# Side-chain requirements of a minibinder for a regulator of nucleoside diphosphate kinase

A loop phenylalanine, flanked by a helix and by other loop residues, is the most distinctive residue of the site examined here. The target was the regulator of nucleoside diphosphate kinase from Syntrophorhabdus sp. PtaB.Bin047, or possibly one domain of it, and the binder was a helical protein of 94 residues. All structures and effects on binding were computed, and none was measured.

Target sequence: MKPKEVCITQLDMERLRAHIAVSGGDSADVLEQKLASARIVCSKDVPGDTITMNSVVRIRYVDTGEEHTFALVFPGNRIETNAISVMGRAGAALLGCREKDVVEWQVPAGRKRVQVLEVLYQPERMGKYYG

Starting binder: MKELYDLQQGLQYGWLGLIFKFLKTSTKKERKEFKKLISKDFKEYQKDMEEINEEIEKSGEEEAEKLRKKIIKSSGKFIGSVLKYRDLIIKKRN

Structure prediction before any mutation:
């Protein structure tokens, strides 16, 4: 099976590469690989159900059935009360994924698996390309 | 208080854009050097923003102007460092 190709907006790609250049970290490799294989699109062309920066997303953990809702953000942003960093393992794995995708990432205890249930808010769908 | 978070994000997107513009023409060696030079300044910037975010959560509108000035000051200092280290690396190319 081929790895799933994701769509990432050009603005998100530019900002992610810039942030990696100052911060680094273990998830930087995951993000760099995702950016290298992604289809880079203009903000107006990204599918409306794709997780982009500042999107609000509802997910379900496959193992437990627990659901969580959060915004995907750069570290330090507080646009919502619940937010996760794109620079973390979960955030890096979720970027570019779409509704109904099953997404995995590695943790010390094994793998975490989630299903993307809904992209509740995507700035690009609302014409907000700054977040 | 949403206005203060919007300001932080706008300034962050500003310096991300400056860094990306530099990266487009930089070598791998130059990117490593830039990361070394900026690392302490970035950690200080992160600490400042975290402290400001904690103050925002504790504050009302009467504190907004003070907090706005803190955001601009710390972000401006970091942007200055970005420009400084970018320029140092570019000078070495000659």
């Amino acid at each position: 099976m081929k790895p799933k190709e994701v769509c990432i907006t050009q603005l998100d790609m530019e900002r992610l590469r810039a942030h990696i250049a100052v911060s680094g970290g273990d998830s930087a490799d995951v993000l760099e690989q995702k950016l290298a294989s992604a289809r880079i699109v203009c903000s107006k062309d990204v599918p409306g159900d794709t997780i982009t920066m500042n999107s609000v997303v509802r997910i379900r953990y496959v193992d437990t059935g627990e659901e969580h809702t959060f915004a995907l953000v750069f570290p330090g942003n507080r646009i919502e009360t619940n937010a996760i960093s794109v620079m973390g393992r979960a955030g890096a794995a979720l970027l570019g994924c779409r509704e109904k995708d099953v997404v995995e990432w590695q943790v010390p205890a094994g793998r975490k698996r989630v299903q993307v249930l809904e992209v509740l808010y995507q700035p690009e769908r609302m014409g907000k390309y700054y977040g | 208080m949403k206005e203060l978070y919007d300001l932080q994000q706008g300034l962050q997107y500003g310096w991300l854009g400056l860094i990306f513009k530099f990266l487009k023409t930089s070598t791998k060696k130059e990117r490593k050097e830039f990361k070394k030079l900026i690392s302490k300044d970035f950690k200080e910037y992160q600490k400042d923003m975290e402290e400001i975010n904690e103050e925002i959560e504790k504050s009302g509108e009467e504190e907004a102007e003070k907090l706005r000035k803190k955001i601009i000051k710390s972000s401006g200092k970091f942007i200055g460092s970005v420009l400084k280290y970018r320029d140092l690396i570019i000078k070495k190319r000659n």

In the starting model, binder helix 1 placed Y13 and L16 against target F74 and R15, while helix 2 placed I38 and F42 against target V22. Each variant was made from the running best and compared with it. All edits refer to the binder.

## 1. Q9Y/Y13W/F20K/K35N

Q9Y/Y13W/F20K/K35N ranked far lower than the start and yielded no reliable pose. Binder Y13 had lain against target R15, F74 and Y130 and hydrogen-bonded to N54. Tryptophan is bulkier and lacks the hydroxyl, a plausible but unisolated cause.

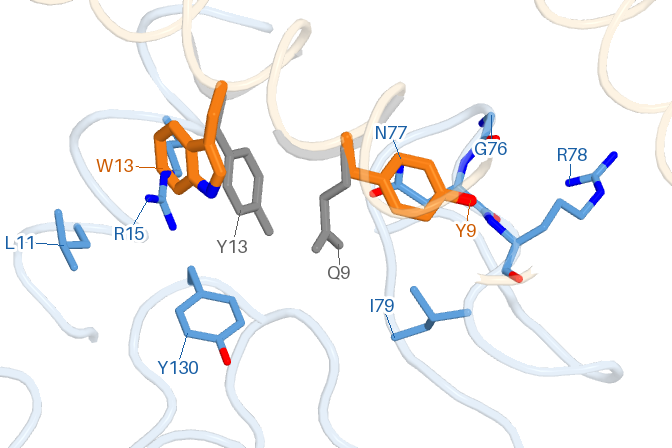
Y13W and Q9Y overlaid on the earlier pose near target R15, N77 and Y130, with old side chains gray, new ones orange and target residues blue. These views use one predicted model apiece and draw its polar contacts as dashes; the description keeps to bonds found in a majority of the models.

## 2. Q9I/Y13F/L16T/K35F

Q9I/Y13F/L16T/K35F was predicted to diminish binding sharply, and could not be placed confidently. Phenylalanine removed the hydroxyl at binder position 13. Threonine offered less nonpolar surface than L16, which had covered target R15, A18, H19 and F74. Either loss may have mattered.

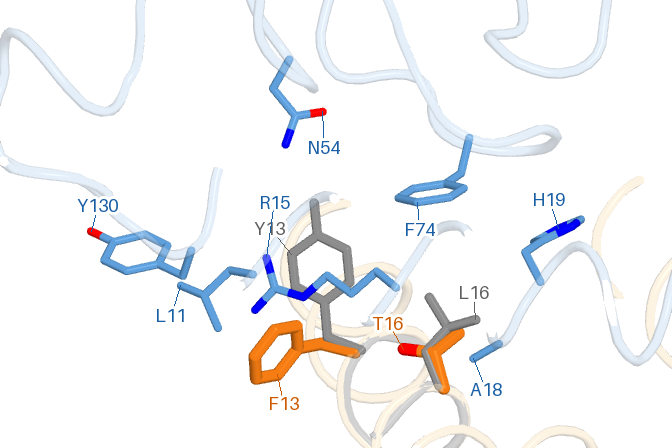
Y13F and L16T overlaid on the earlier pose near target R15, N54 and F74.

## 3. F20Y/I38W

F20Y/I38W was far inferior by the score. The binder shifted to another pose: position 20 left target E14 for V56, T69 and T81, and position 38 left V22 for M126. Tryptophan may have been too large for the original seat.

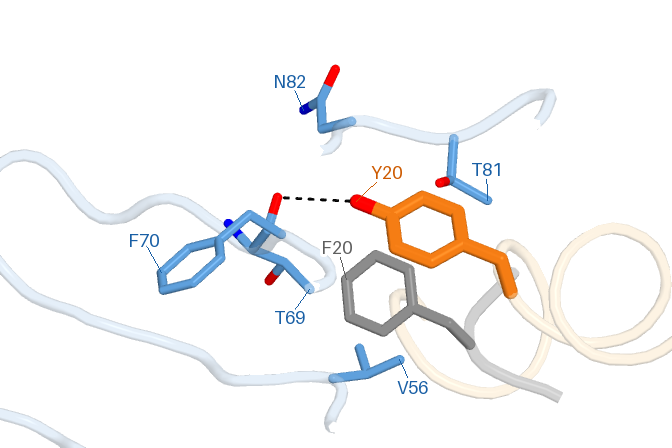
F20Y near target V56, T69 and T81, with the old binder overlaid on the new pose.

## 4. K2E/Q46L

K2E/Q46L ranked higher and became the running best. Neither position had held a steady contact. Now binder E2, in helix 1, formed a salt bridge with target R78, and L46, in helix 2, rested on P75. Binder M49 and E57 also reached target G76 and I79, although W15 left V22. Both edits suited the loop, pairing acid with base and leucine with a nonpolar ring, but their contributions were not separated.

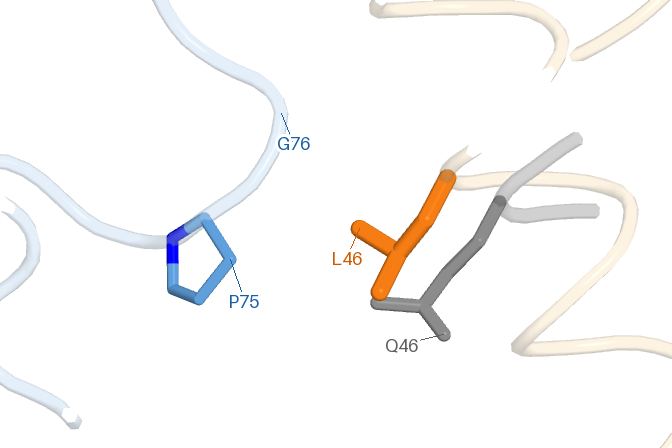
Q46L beside target P75 and G76.

## 5. Q12S/L16G/F20Y/F42W

Q12S/L16G/F20Y/F42W was computed to be unfavorable. Binder position 12 lost its hydrogen bond to the backbone of target P75, and glycine only grazed the helix that L16 had covered. Binder Y20 added target M13 and R17, and W42 added P75, but these gains apparently did not offset the losses.

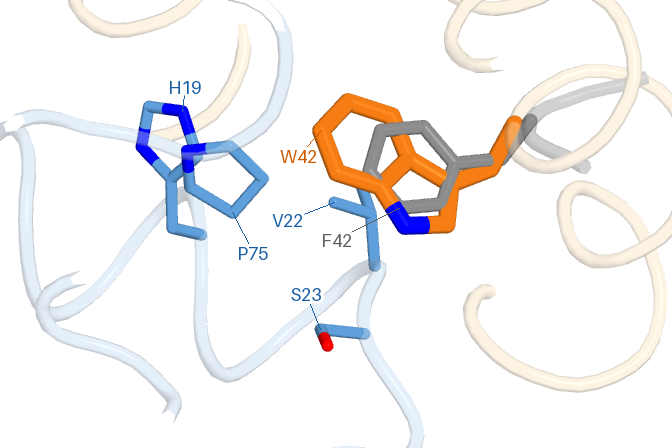
F42W beside target H19, V22, S23 and P75.

## 6. Q8A/F20S/F34Y/F42V

Q8A/F20S/F34Y/F42V was expected to reduce affinity greatly. Binder S20 scarcely reached target E14, and V42 kept V22 but lost H19 and S23. Binder Y34 settled against target V22, yet the removal of aromatic surface at positions 20 and 42 probably counted for more.

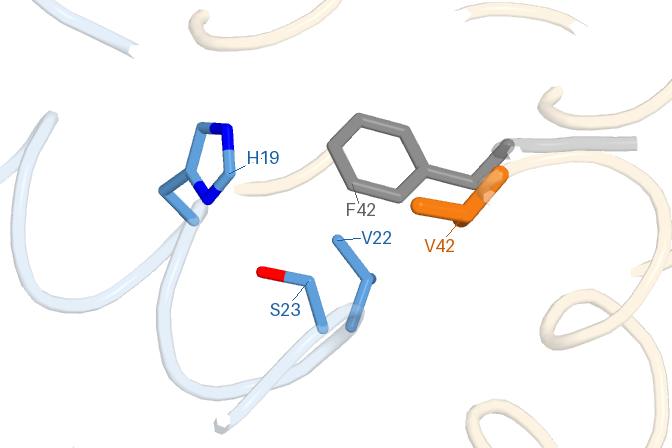
F42V beside target H19, V22 and S23.

## 7. F20Y

F20Y alone was predicted to boost binding and was carried forward. The helix 1 ring stayed on target E14 and extended to R17, while binder W15 regained V22. Tyrosine's polar tip plausibly suited these charged neighbors. The result also cast suspicion on I38W in variant 3, although the background differed.

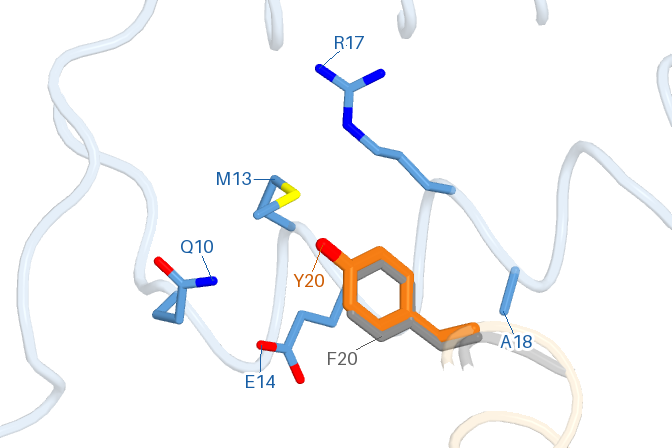
F20Y beside target E14, R17 and A18.

## 8. Q9I

Q9I left the ranking essentially unchanged and was not kept. Binder position 9, in helix 1, traded a hydrogen bond to target N54 for nonpolar contact with Y130. Binder D6 gained a salt bridge to target K128, and W15 lost V22. The gains and losses appeared to cancel.

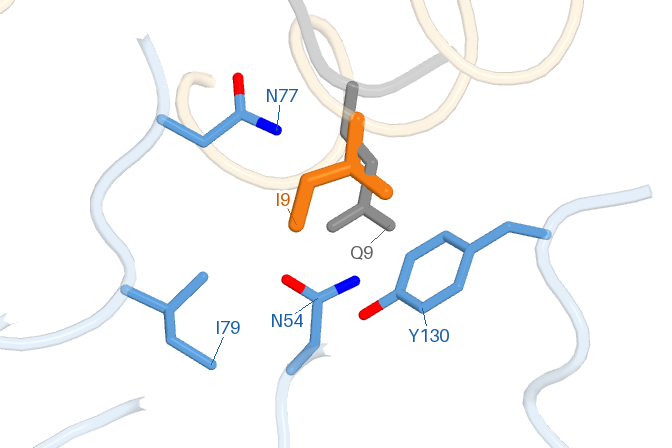
Q9I among target N54, N77 and Y130.

## 9. W15M/L16Q/Y20H/F42Q

W15M/L16Q/Y20H/F42Q was computed to be highly unfavorable, with no dependable pose. All the replaced residues had rested on the target helix between E14 and S23. Polar glutamines at binder positions 16 and 42 probably disrupted a largely hydrophobic contact surface.

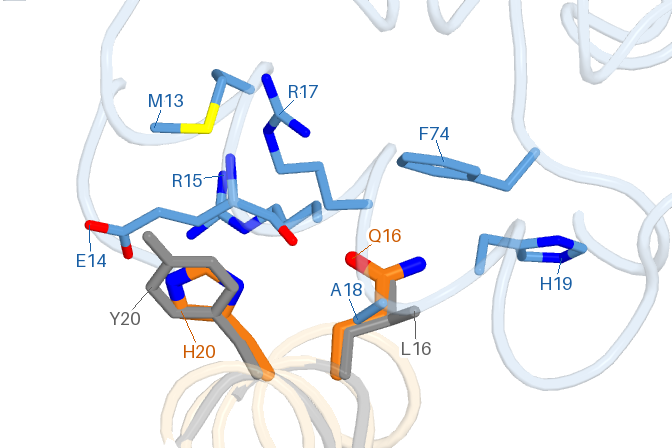
L16Q and Y20H overlaid on the earlier pose near target E14, R17, A18 and F74.

## 10. F34N/F42A

F34N/F42A ranked much lower, and its placement was uncertain. In helix 2, binder F34 had merely brushed target A21 and V22, whereas F42 had spanned H19, V22 and S23. Losing F42 was the likelier cause, although F34 might have supported the binder's own fold.

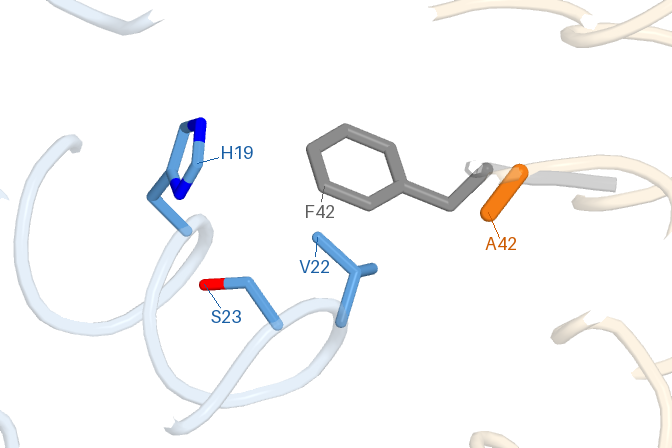
F42A overlaid on the earlier pose near target H19, V22 and S23.

## 11. Q8E/L23N

Q8E/L23N was predicted to diminish binding severely, and no trustworthy complex emerged. Binder Q8 had been marginal to target G76 and N77, but L23 had lain on A21. Asparagine is a poor partner for a methyl group and also favors helices less than leucine does, which may explain the result.

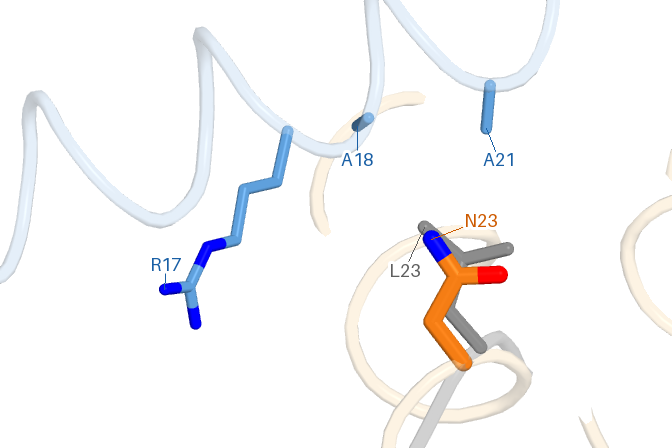
L23N near target R17, A18 and A21.

## 12. Q9Y/I19L/L23M/K35R

Q9Y/I19L/L23M/K35R proved markedly inferior by the score. Binder L19 and M23 retained target A18 and A21, but hydrogen bonds disappeared from binder position 9 to target N54, from position 35 to the I20 backbone, and from Q12 to the P75 backbone. Binder Y9 and R35 found other contacts, so the size of the drop was only partly explained.

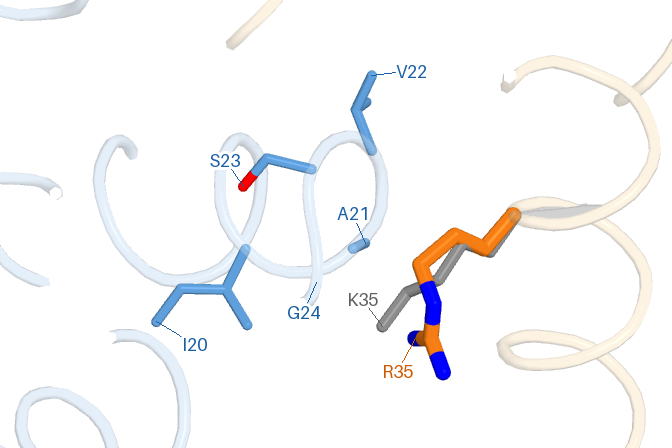
K35R near target I20, A21, V22 and G24.

## 13. Q12M/N53K/E57K/L88K

Q12M/N53K/E57K/L88K was expected to reduce affinity steeply and gave no credible pose. Binder Q12 had hydrogen-bonded to target P75 and N77, and N53 to the G76 backbone. Methionine cannot replace an amide's bonds, and the lysines at positions 53 and 57 may have repelled target R78.

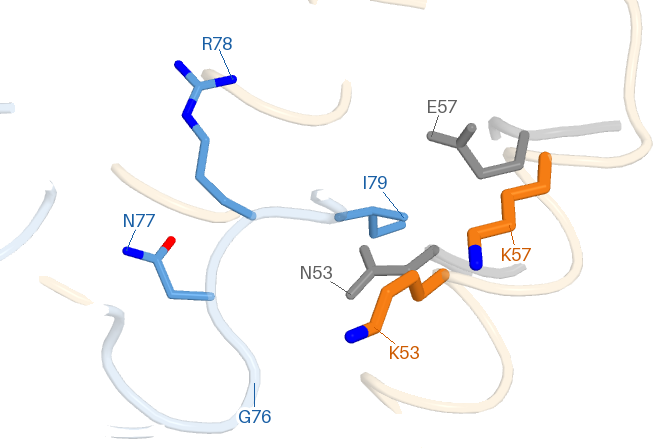
N53K and E57K near target G76, R78 and I79.

## 14. Y5L/N53G/E54K/L88E

Y5L/N53G/E54K/L88E ranked well below the running best, by a large margin. Binder positions 5 and 53 both let go of target R78, glycine lost the hydrogen bond to G76, and Q12 lost its bond to N77. Position 88, in helix 3, remained away from the target. A looser hold on the loop was the likely cause.

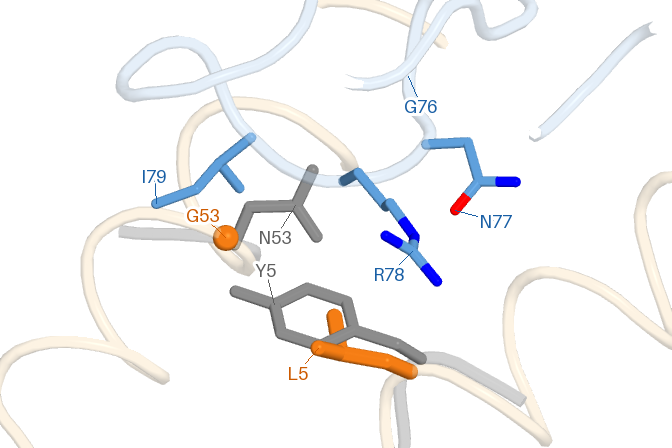
N53G and Y5L near target G76, N77 and R78.

## 15. Q8H/Y20F/L23Y/K35V

Q8H/Y20F/L23Y/K35V was computed to be strongly unfavorable, leaving the pose unresolved. It reversed the useful tyrosine edit, placed a bulky ring where binder L23 had met target A21, and removed the lysine that had bonded to the target I20 backbone. No single edit could be blamed.

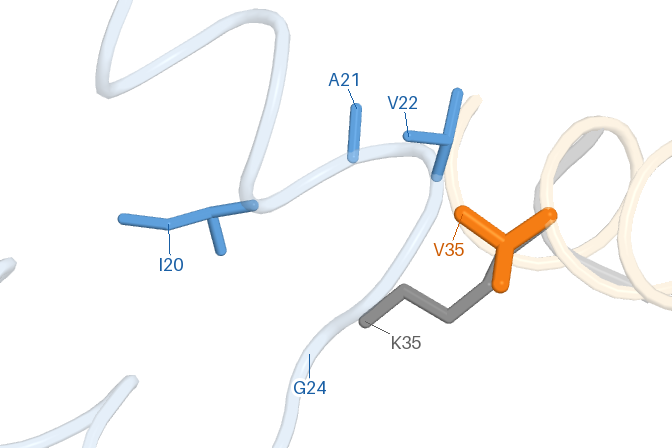
K35V overlaid on the earlier pose near target I20, A21 and V22.

## 16. Q9I/G10R/Q12N/E44Q

Q9I/G10R/Q12N/E44Q was superior by the score and became the running best. Binder I9 lay against target N77 and Y130, and R10 reached Y130, which glycine had not. Binder N12 touched target N77 without glutamine's hydrogen bonds, while Q44 made no steady contact. Salt bridges formed from binder D6 to target K128 and from E50 to R78, and W15 left V22.

Because Q9I alone had been neutral despite the same D6 bridge, the gain probably required the other edits. Arginine lying against the aromatic ring of target Y130 was one plausible contributor.

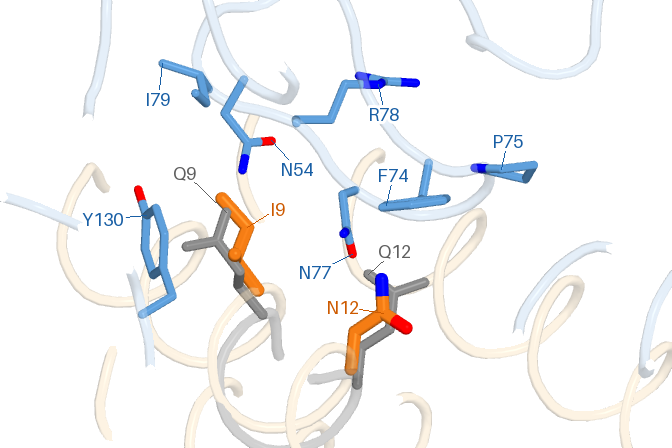
Q9I and Q12N near target N54, P75, N77 and Y130.

## 17. Q8K/Y13L/I38N/E57P

Q8K/Y13L/I38N/E57P ranked far lower, with no convincing pose. It removed the ring and hydroxyl of binder Y13, made the partner of target V22 polar, and replaced an acid paired with target R78 by helix-breaking proline. Any of these could have been damaging.

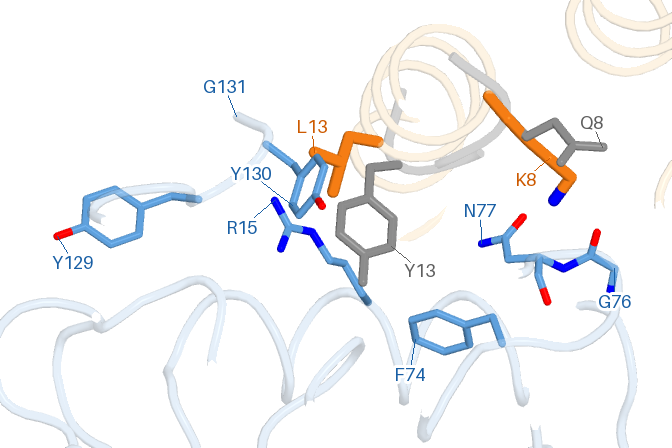
Y13L and Q8K overlaid on the earlier pose near target R15, F74, N77 and Y130.

## 18. L23M

L23M was computed to be roughly neutral and was not adopted. The longer helix 1 side chain kept target A21 and added R17 and A18, without evident benefit. This tolerance suggested that L23M alone had not caused the drop in variant 12.

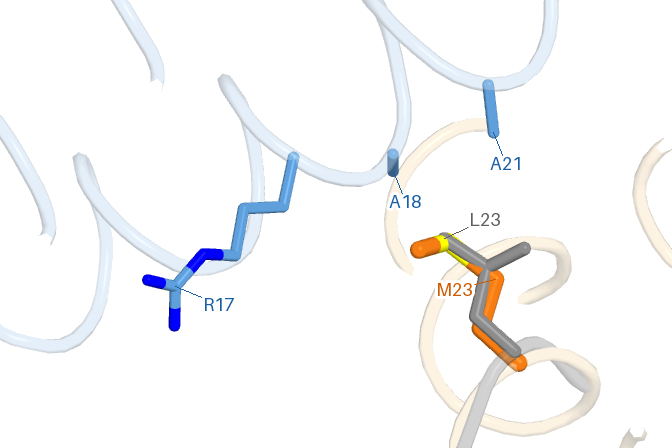
L23M beside target R17, A18 and A21.

## What the predictions favored

The best design was variant 16, carrying K2E/Q9I/G10R/Q12N/Y20F's reverse, F20Y, together with E44Q/Q46L. It ranked far higher than the start, and its interface was predicted with confidence.

Final binder: MEELYDLQIRLNYGWLGLIYKFLKTSTKKERKEFKKLISKDFKQYLKDMEEINEEIEKSGEEEAEKLRKKIIKSSGKFIGSVLKYRDLIIKKRN

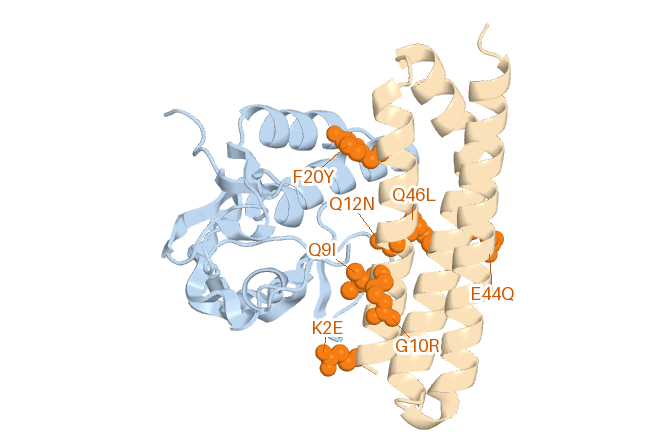
The final complex, with the target pale blue, the binder pale orange and side chains that differ from the start as orange spheres.

At the center, the predictions favored binder Y13 and L16 against target R15 and F74, with Y13 hydrogen-bonded to N54. Along the target helix, they favored tyrosine at binder position 20 beside E14, leucine or methionine at 23 on A21, and hydrophobic I19, I38 and F42 around V22.

The target's P75–I79 loop was best served by binder L46 on the proline, N53 bonded to the G76 backbone, and Y5 with the acids E50 and E57 at R78. Binder I9 and R10 covered target Y130, and D6 paired with K128.

The predictions argued against replacing Y13, small or polar residues at binder positions 16 and 42, tryptophan at 38, asparagine at 23, and lysines near target R78. These cautions remained inferences from combined edits, and F20Y was the only edit predicted to help when tested alone.